Biochemist: The target is the SH3 domain-binding glutamic acid-rich-like protein from Tenebrionidae.

Target sequence: MVVKVYISRTSGDMEIKSRQQAVLQILDSKKIIHEVIDIAEEDNKEQKEFMQKNATSIGATAMEPNPVHSLPPQIFNDGEYCGDYDEFEMANENKDLDRFLKLVPEEVEIHTSTAEMKISSNQQEEINDT

Starting binder sequence: SAVLRRKIRILARRLSRYIVAEAYYRAPVRRRDEEGDEEAAELAEEMEPRLRHARRFIRSLFATFSRSERRELFESLSEEQREMLRRILAQ

The two are predicted to dock like this:
Amino acid sequence: MVVKVYISRTSGDMEIKSRQQAVLQILDSKKIIHEVIDIAEEDNKEQKEFMQKNATSIGATAMEPNPVHSLPPQIFNDGEYCGDYDEFEMANENKDLDRFLKLVPEEVEIHTSTAEMKISSNQQEEINDT
Amino acid sequence: SAVLRRKIRILARRLSRYIVAEAYYRAPVRRRDEEGDEEAAELAEEMEPRLRHARRFIRSLFATFSRSERRELFESLSEEQREMLRRILAQ
């Protein structure tokens, strides 16, 4: 069970580089054990293919509308997809990083009611269009 | 607050990406269903888990908004984004 961060060190996109560094800095500061996989490395061709197939994030941009092209950084726990930068950032902001990284079981205690799983859907305001 | 503004920005961006992705997915699904196009079926199968993951994230993030925060969120979204969010929340 190892957190894996897929990056591209040779990316020409400054925003991608900044996101990659932010993920790694947060993991380091929190002492979270992780492995970095640089998909630009020749030895990592199989890992690059794994990321492209299994990172189920939507990668479309204004210049590349094909949504199946997921962009680094991508975060996995072994073979299980955790999410991309935005999802990592939100998990970190919400103090929920351990669950996001699948380092703890998602426990709904049997004694705890399932009402905690119910999000306030019956109290959501509907916005009606005409 | 800075946290609320960040949550709104991320949710709005995810809705915009989802709208583009769903539009991209629509034609392959039609070709699979109406024409039996095998290449379109393969693309639809690749897209479906991505759309599902995105919906799950959007619902999860929306659940962290309080009632007053949801009002501010809706005021920040375009009409197209609001419609898509309503669809996602309705499943």
């Amino acid at each position: 069970m190892v957190v894996k961060v897929y990056i591209s060190r040779t990316s020409g996109d400054m925003e991608i580089k900044s996101r990659q560094q932010a993920v790694l800095q947060i993991l380091d500061s929190k002492k979270i054990i992780h492995e970095v996989i640089d998909i630009a490395e020749e030895d990592n061709k199989e890992q690059k293919e794994f990321m492209q197939k299994n990172a189920t994030s939507i990668g479309a941009t204004a210049m590349e509308p094909n949504p199946v092209h997921s962009l680094p950084p991508q975060i996995f726990n072994d073979g299980e997809y955790c999410g991309d930068y935005d999802e990592f950032e939100m998990a970190n902001e919400n103090k929920d990083l351990d669950r996001f990284l699948k380092l703890v079981p998602e426990e709904v205690e049997i004694h705890t009611s399932t009402a905690e799983m119910k999000i306030s859907s019956n109290q959501q305001e509907e916005i009606n269009d005409t | 607050s800075a946290v609320l503004r960040r949550k709104i920005r991320i949710l709005a961006r995810r809705l915009s990406r989802y709208i583009v992705a769903e539009a991209y997915y629509r034609a392959p699904v039609r070709r699979r269903d109406e024409e039996g196009d095998e290449e379109a079926a393969e693309l639809a199968e690749e897209m479906e888990p991505r759309l599902r993951h995105a919906r799950r994230f959007i619902r999860s993030l929306f659940a962290t908004f309080s009632r007053s925060e949801r009002r501010e969120l809706f005021e920040s979204l375009s009409e197209e984004q609001r419609e898509m969010l309503r669809r996602i929340l309705a499943q």

Structural biologist: All structures here are predicted, and every binding outcome is computed from their interfaces rather than measured.

Biochemist: The first trial changes the binder with I10Y, P49H and R50I. What happens?

Structural biologist: Predicted affinity decreases sharply. Originally, binder Ile10 rests against target Asp86 and Met90, while binder Pro49 and Arg50 meet target Thr56. Arg50 also hydrogen-bonds to the target backbone, which an isoleucine side chain cannot do. The variant has no reliable pose, so its contacts are unknown.

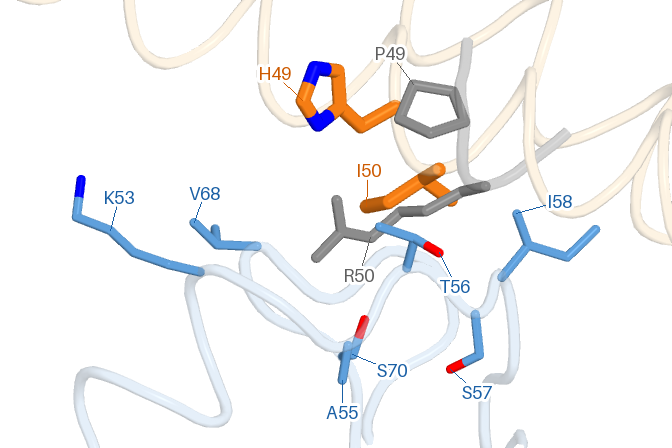
R50I and P49H near target Thr56 and Val68, with old side chains gray, new ones orange and target residues blue. Each close-up shows one of several predicted models, with close polar atoms joined by dashes; some don't hold up in repeat predictions, and the text doesn't count them.

Biochemist: What about I10Y with R13Y, T64L and E83R?

Structural biologist: These are predicted to impair binding severely, and the binder cannot be placed with confidence. Losing the salt bridge from binder Arg13 to target Asp86 may contribute.

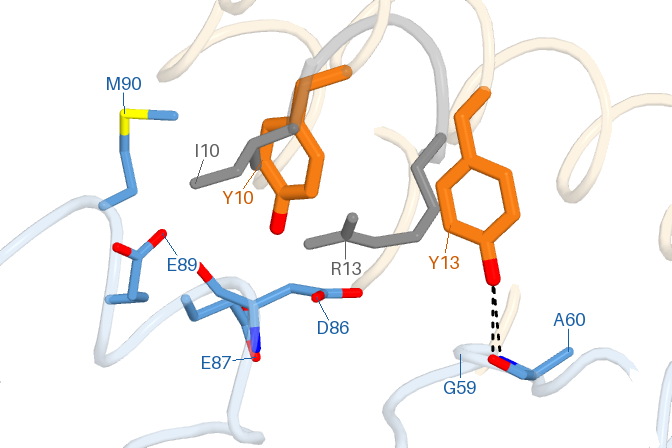
I10Y and R13Y near target Asp86, Glu89 and Met90.

Biochemist: And F57N, T64V and E79F?

Structural biologist: Predicted affinity decreases greatly, again with an uncertain pose. Of these binder residues, only Phe57 has a substantial starting contact, against target Glu87. Small, polar asparagine probably cannot cover the same surface.

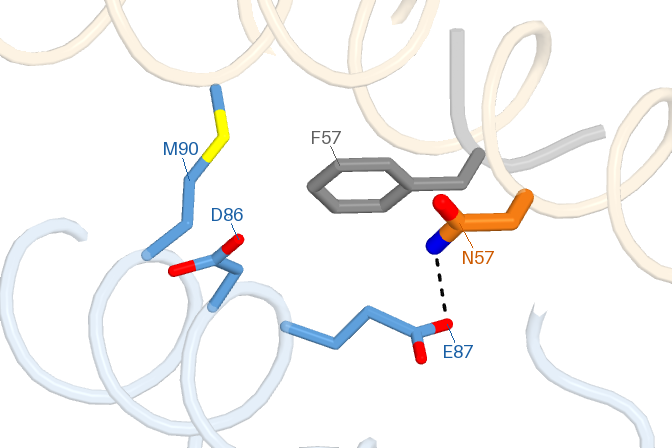
F57N beside target Asp86, Glu87 and Met90.

Biochemist: How do R50L, F57N and F62Y fare?

Structural biologist: They are predicted to impair binding strongly. No dependable pose emerges, but the binder gives up both the Phe57 ring and the Arg50 group that bonds to the backbone of target Gln52 and Ala55.

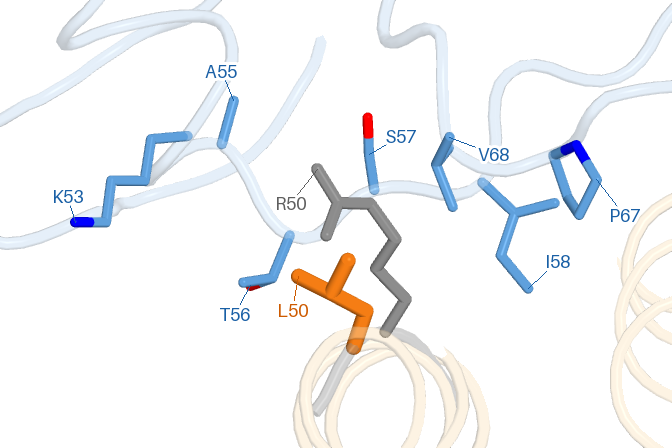
R50L, laid onto the earlier design's pose, near target Ala55, Thr56 and Val68.

Biochemist: What do I10M, R67V and R86G do?

Structural biologist: Predicted affinity decreases. Binder Met10 still touches target Asp86 but misses Met90, which loses binder Lys7 and gains Phe57 as a neighbor. Branched isoleucine may fit here better than flexible methionine. The other changed positions make no lasting target contact.

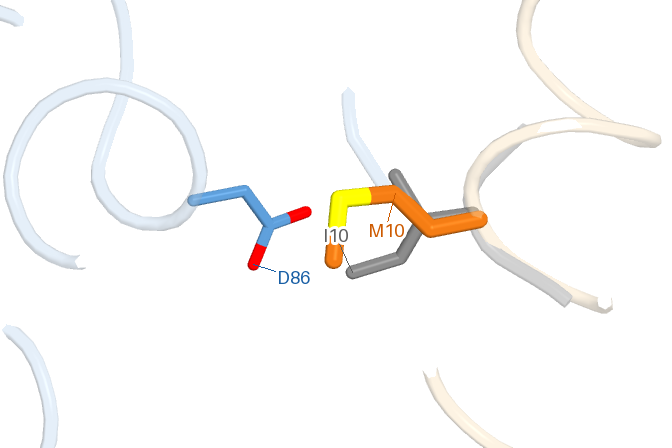
I10M beside target Asp86, with the old binder laid onto the new pose.

Biochemist: And H53Q, F57H and R86W?

Structural biologist: There is a large decrease in predicted affinity, with no trustworthy pose. In the current lead, binder His53 lies against target Thr56, Tyr81 and Glu87, hydrogen-bonding to the last. Replacing it along with Phe57 plausibly disrupts that patch.

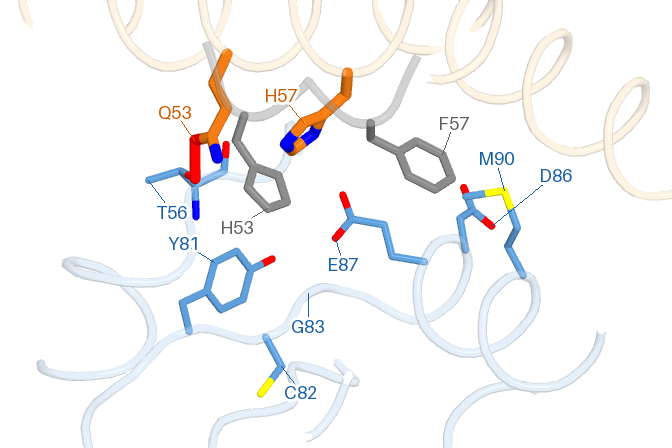
H53Q and F57H near target Tyr81, Glu87 and Met90.

Biochemist: What comes of E46Q, L51F and E72R?

Structural biologist: Predicted affinity increases, and all three enter the current lead. Binder Gln46 settles against target Val68, and binder Phe51 against target Ile58, where their predecessors only grazed. Removing a charge and enlarging a hydrophobic side chain may suit these nonpolar partners, though neither change is tested alone.

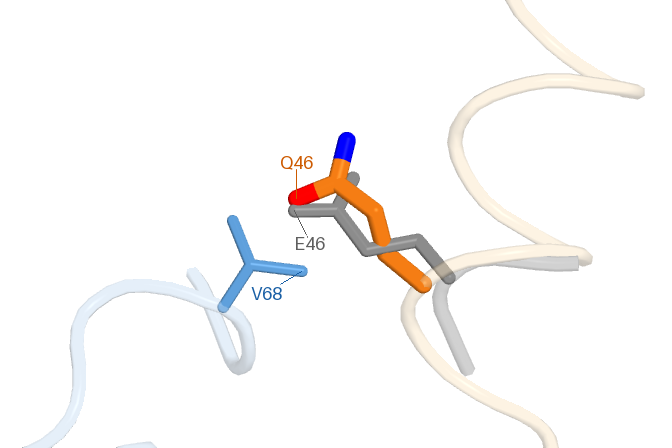
E46Q beside target Val68.

Biochemist: From that lead, what about R17Y, Q46R and F51L?

Structural biologist: They are predicted to impair binding. Binder positions 46 and 51 loosen their hold on target Val68 and Ile58. Binder Tyr17 hydrogen-bonds to target Arg19 and Ala60, relieving a like-charge pairing with the former, but forfeits the salt bridge to target Asp84.

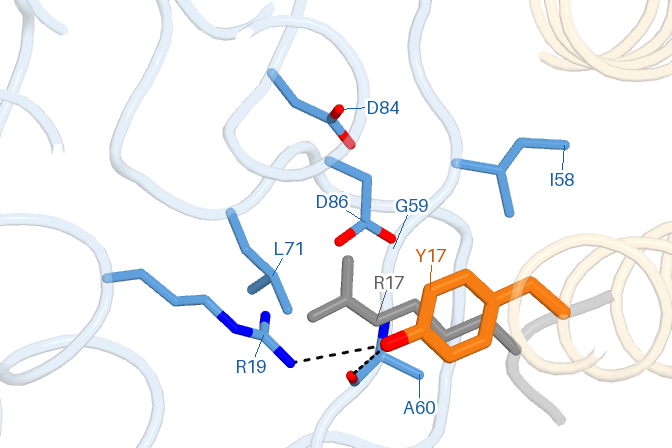
R17Y among target Arg19, Ile58, Ala60 and Asp84.

Biochemist: How about R14K, Y18E, A21Y and H53R?

Structural biologist: Predicted affinity decreases steeply. Binder Lys14 and Arg53 both form salt bridges with target Glu87, but position 14 lets go of target Asp86, and binder positions 18 and 21 leave target Ile58. The new charge pairs apparently cannot compensate.

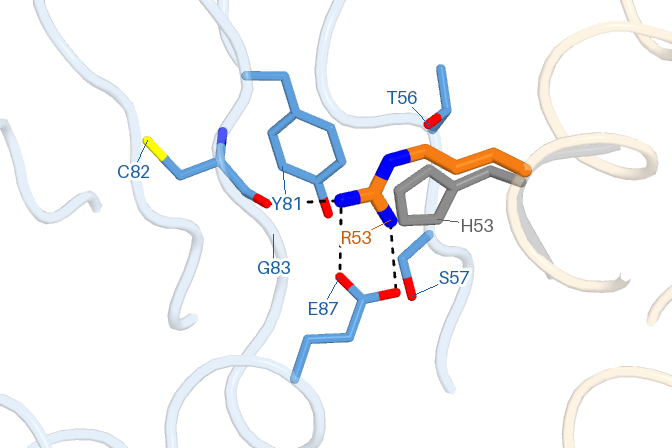
H53R near target Tyr81, Cys82 and Glu87.

Biochemist: And R13L, R50K and A54K?

Structural biologist: These are predicted to impair binding greatly, and the pose shifts. Binder Lys50 retains target Thr56 but none of arginine's backbone hydrogen bonds, suggesting that charge alone is insufficient. Binder Leu13 loses the bridge to target Asp86, and binder Lys54 loses alanine's contact with target Ile58.

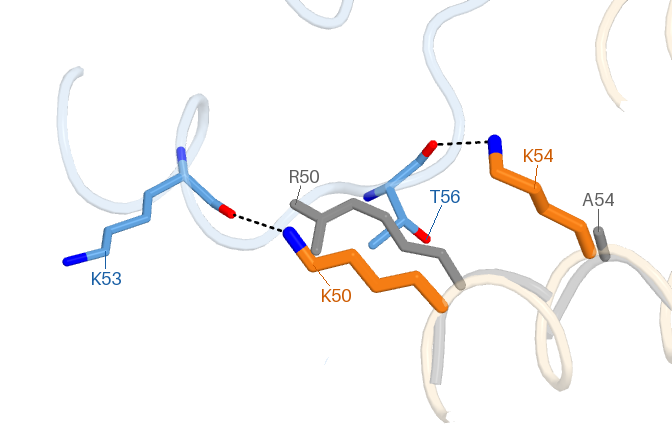
R50K and A54K near target Lys53 and Thr56, with the old binder laid onto the new pose.

Biochemist: What happens with R14N, E34L and S76N?

Structural biologist: The set is predicted to improve binding and joins the current lead. Binder Asn14 trades salt bridges with target Asp84 and Asp86 for a hydrogen bond to Asp86. Binder Arg17 now pairs with that aspartate too, perhaps because it has more room, and binder Arg50 bonds to target Ser70. The other two changes lack steady target contacts.

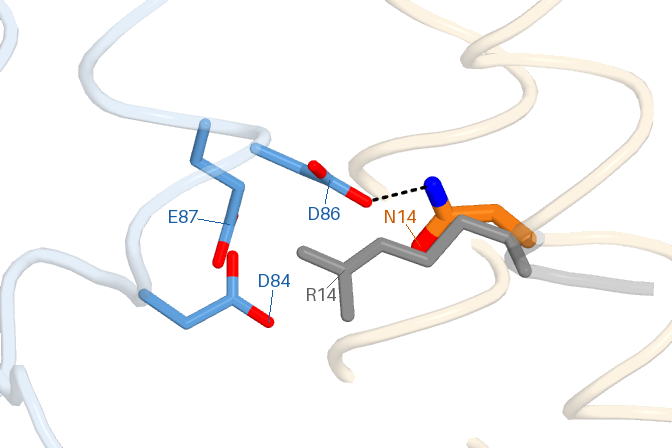
R14N near target Asp84, Asp86 and Glu87.

Biochemist: What about N14Y, A21K, P49S and L61H?

Structural biologist: Predicted affinity decreases markedly, although binder Tyr14, Lys21 and His61 each form a new hydrogen bond. The binder shifts, losing the hydrogen bond to target Asp86 and its Arg6 salt bridge to target Glu89. Binder Ser49 only brushes target Thr56. Local gains may come at the expense of overall fit.

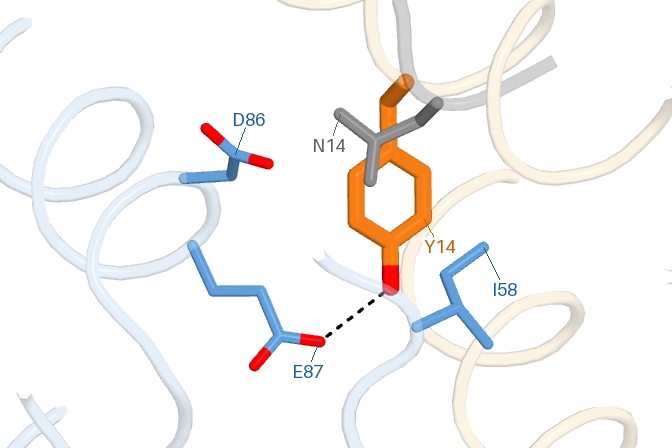
N14Y near target Ile58, Asp86 and Glu87.

Biochemist: And N14K, R17Q and R50A?

Structural biologist: They are predicted to impair binding severely. Binder Lys14 takes over the bridges to target Asp84 and Asp86 that Gln17 cannot make. Binder Ala50 still touches target Thr56 and Ser57, but arginine's whole hydrogen-bond network disappears, a likely cost.

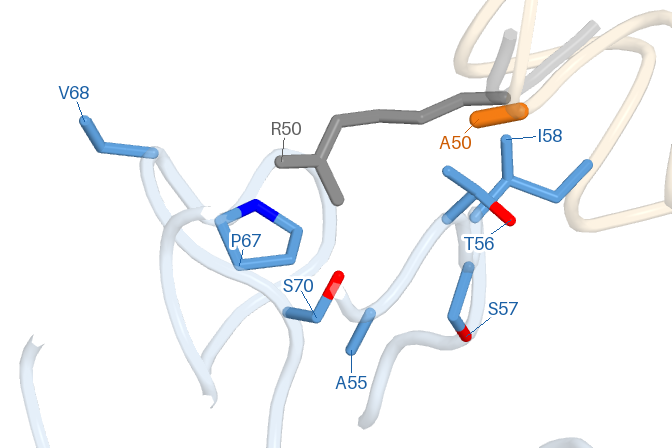
R50A near target Thr56, Ser57, Val68 and Ser70.

Biochemist: What if R50A comes with A21Y and Q46E?

Structural biologist: Again, predicted affinity decreases sharply. In a shifted pose, binder Tyr21 maintains contact with target Ile58, but binder Ala50 keeps only target Thr56. Binder positions 46, 47 and 50 all part from target Val68.

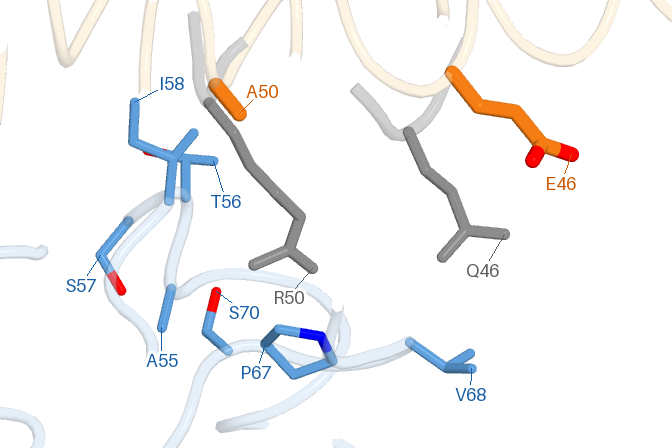
R50A and Q46E near target Thr56 and Val68.

Biochemist: How do R6E, I10Y and Y24V fare?

Structural biologist: Predicted affinity decreases. Binder Tyr10 adds a hydrogen bond to target Tyr85, and binder position 24 moves from target Pro65 to Pro67. However, binder Glu6 loses arginine's bridges to target Glu89 and Glu93, which probably repel it.

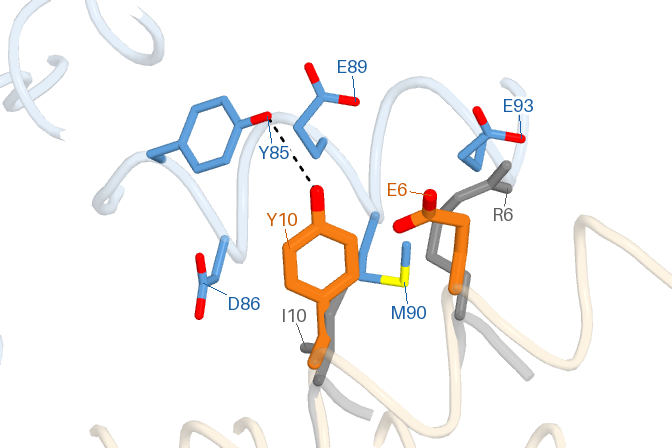
I10Y and R6E near target Tyr85, Glu89 and Glu93.

Biochemist: And V20A, P28A, D37S and A44V?

Structural biologist: Predicted affinity increases, so all four pass into the current lead. The contacts do not explain why: none of the new residues steadily touches the target, and binder Arg50 loses its bond to target Ser70. Replacing proline might stabilize the first helix, but that is conjecture.

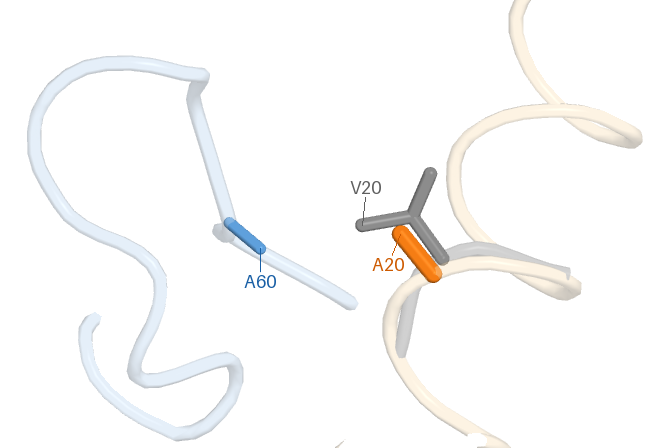
V20A near target Ala60.

Biochemist: What do N14K, R17Q, A21Y and Y24G do?

Structural biologist: They are predicted to impair binding greatly. The pose moves, and binder Lys14 replaces only one of Arg17's lost bridges, that to target Asp84. Binder Gly24 has no side chain to cover target Pro65, Asn66 and Pro67 as tyrosine does.

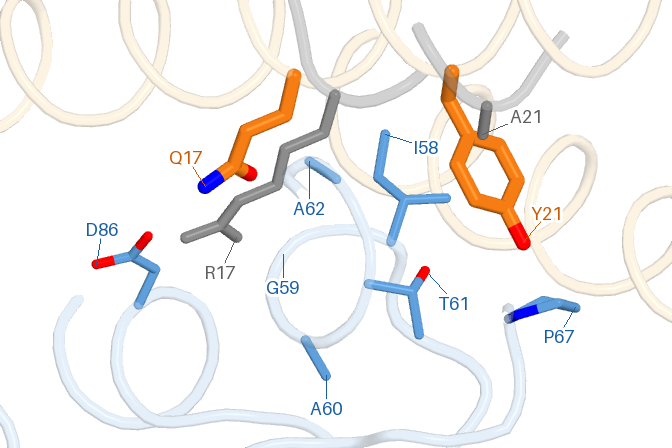
R17Q and A21Y near target Ile58, Gly59, Pro67 and Asp86.

Biochemist: How about I10V, R13Y, F51Y and F57V?

Structural biologist: A large decrease in predicted affinity follows, without a credible pose. Binder Ile10 and Phe57 both cover target Asp86 and Met90 in the current lead, so shrinking them may leave gaps. Binder Arg13's charge also goes.

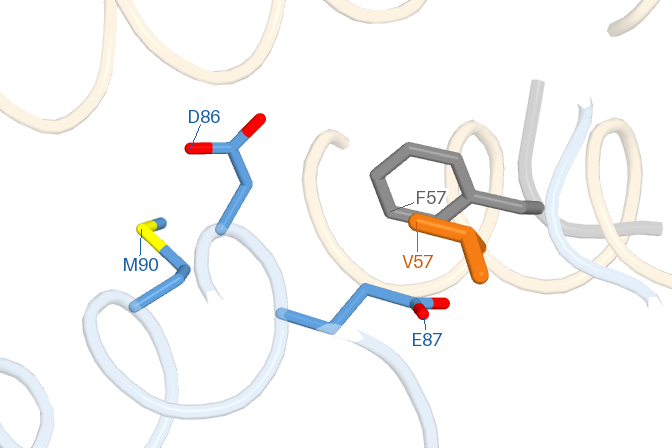
F57V beside target Asp86, Glu87 and Met90.

Biochemist: And R17D, A28V and R72Q?

Structural biologist: These are predicted to impair binding. The pose shifts, and binder Asp17 merely skims target Ile58, Ala60 and Thr61. Its negative charge probably sits poorly near target Asp84 and Asp86, arginine's former partners.

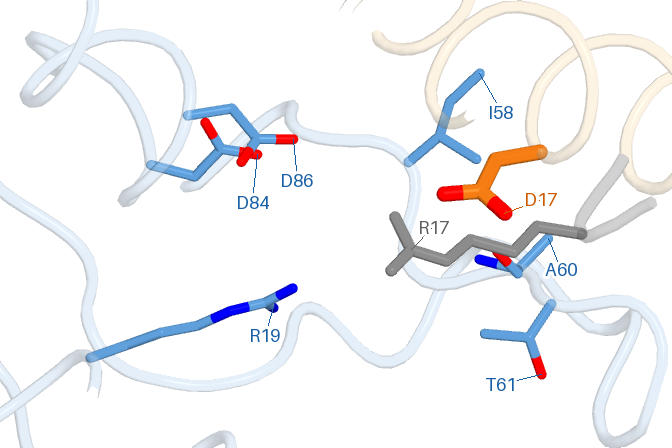
R17D near target Arg19, Ala60, Asp84 and Asp86.

Biochemist: Which design is best overall?

Structural biologist: The one carrying R14N, V20A, P28A, E34L, D37S, A44V, E46Q, L51F, E72R and S76N. Its predicted affinity increases greatly over the start, and its interface is modelled with confidence.

Final sequence: SAVLRRKIRILARNLSRYIAAEAYYRAAVRRRDLEGSEEAAELVEQMEPRFRHARRFIRSLFATFSRSERRRLFENLSEEQREMLRRILAQ

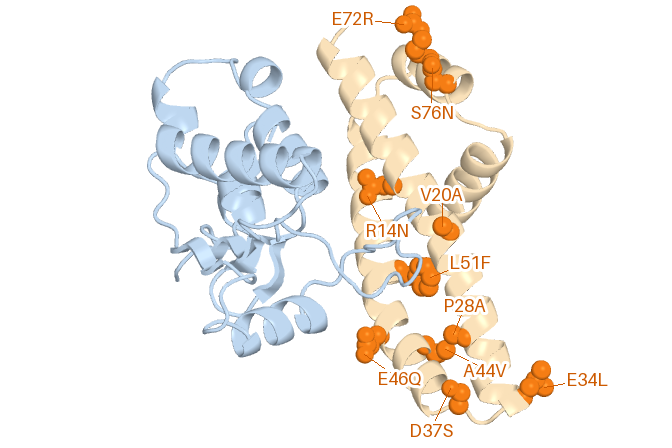
The final complex, with the target pale blue, the binder pale orange and side chains that differ from the start as orange spheres.

Biochemist: What does this target want from a binder?

Structural biologist: The predictions favor a first helix that presents Arg6, Arg13 and Arg17 to the target's acidic Asp84, Asp86, Glu89 and Glu93, with a small hydrogen-bonding residue, Asn14, among them. They favor hydrophobic binder Ile10, Phe57 and Leu61 around target Met90, and binder His53 bonding to target Glu87.

Along the target's loops, they favor binder Arg50 for backbone hydrogen bonds, small Ala21 and aromatic Phe51 against target Ile58, binder Tyr24 over target Pro65 to Pro67, and neutral binder Gln46 beside target Val68.

They disfavor acidic residues at binder positions 6 and 17, bulk at 21, smaller side chains at 57 and every replacement tried for Arg50. Because the changes always come in groups, each of these preferences remains an inference.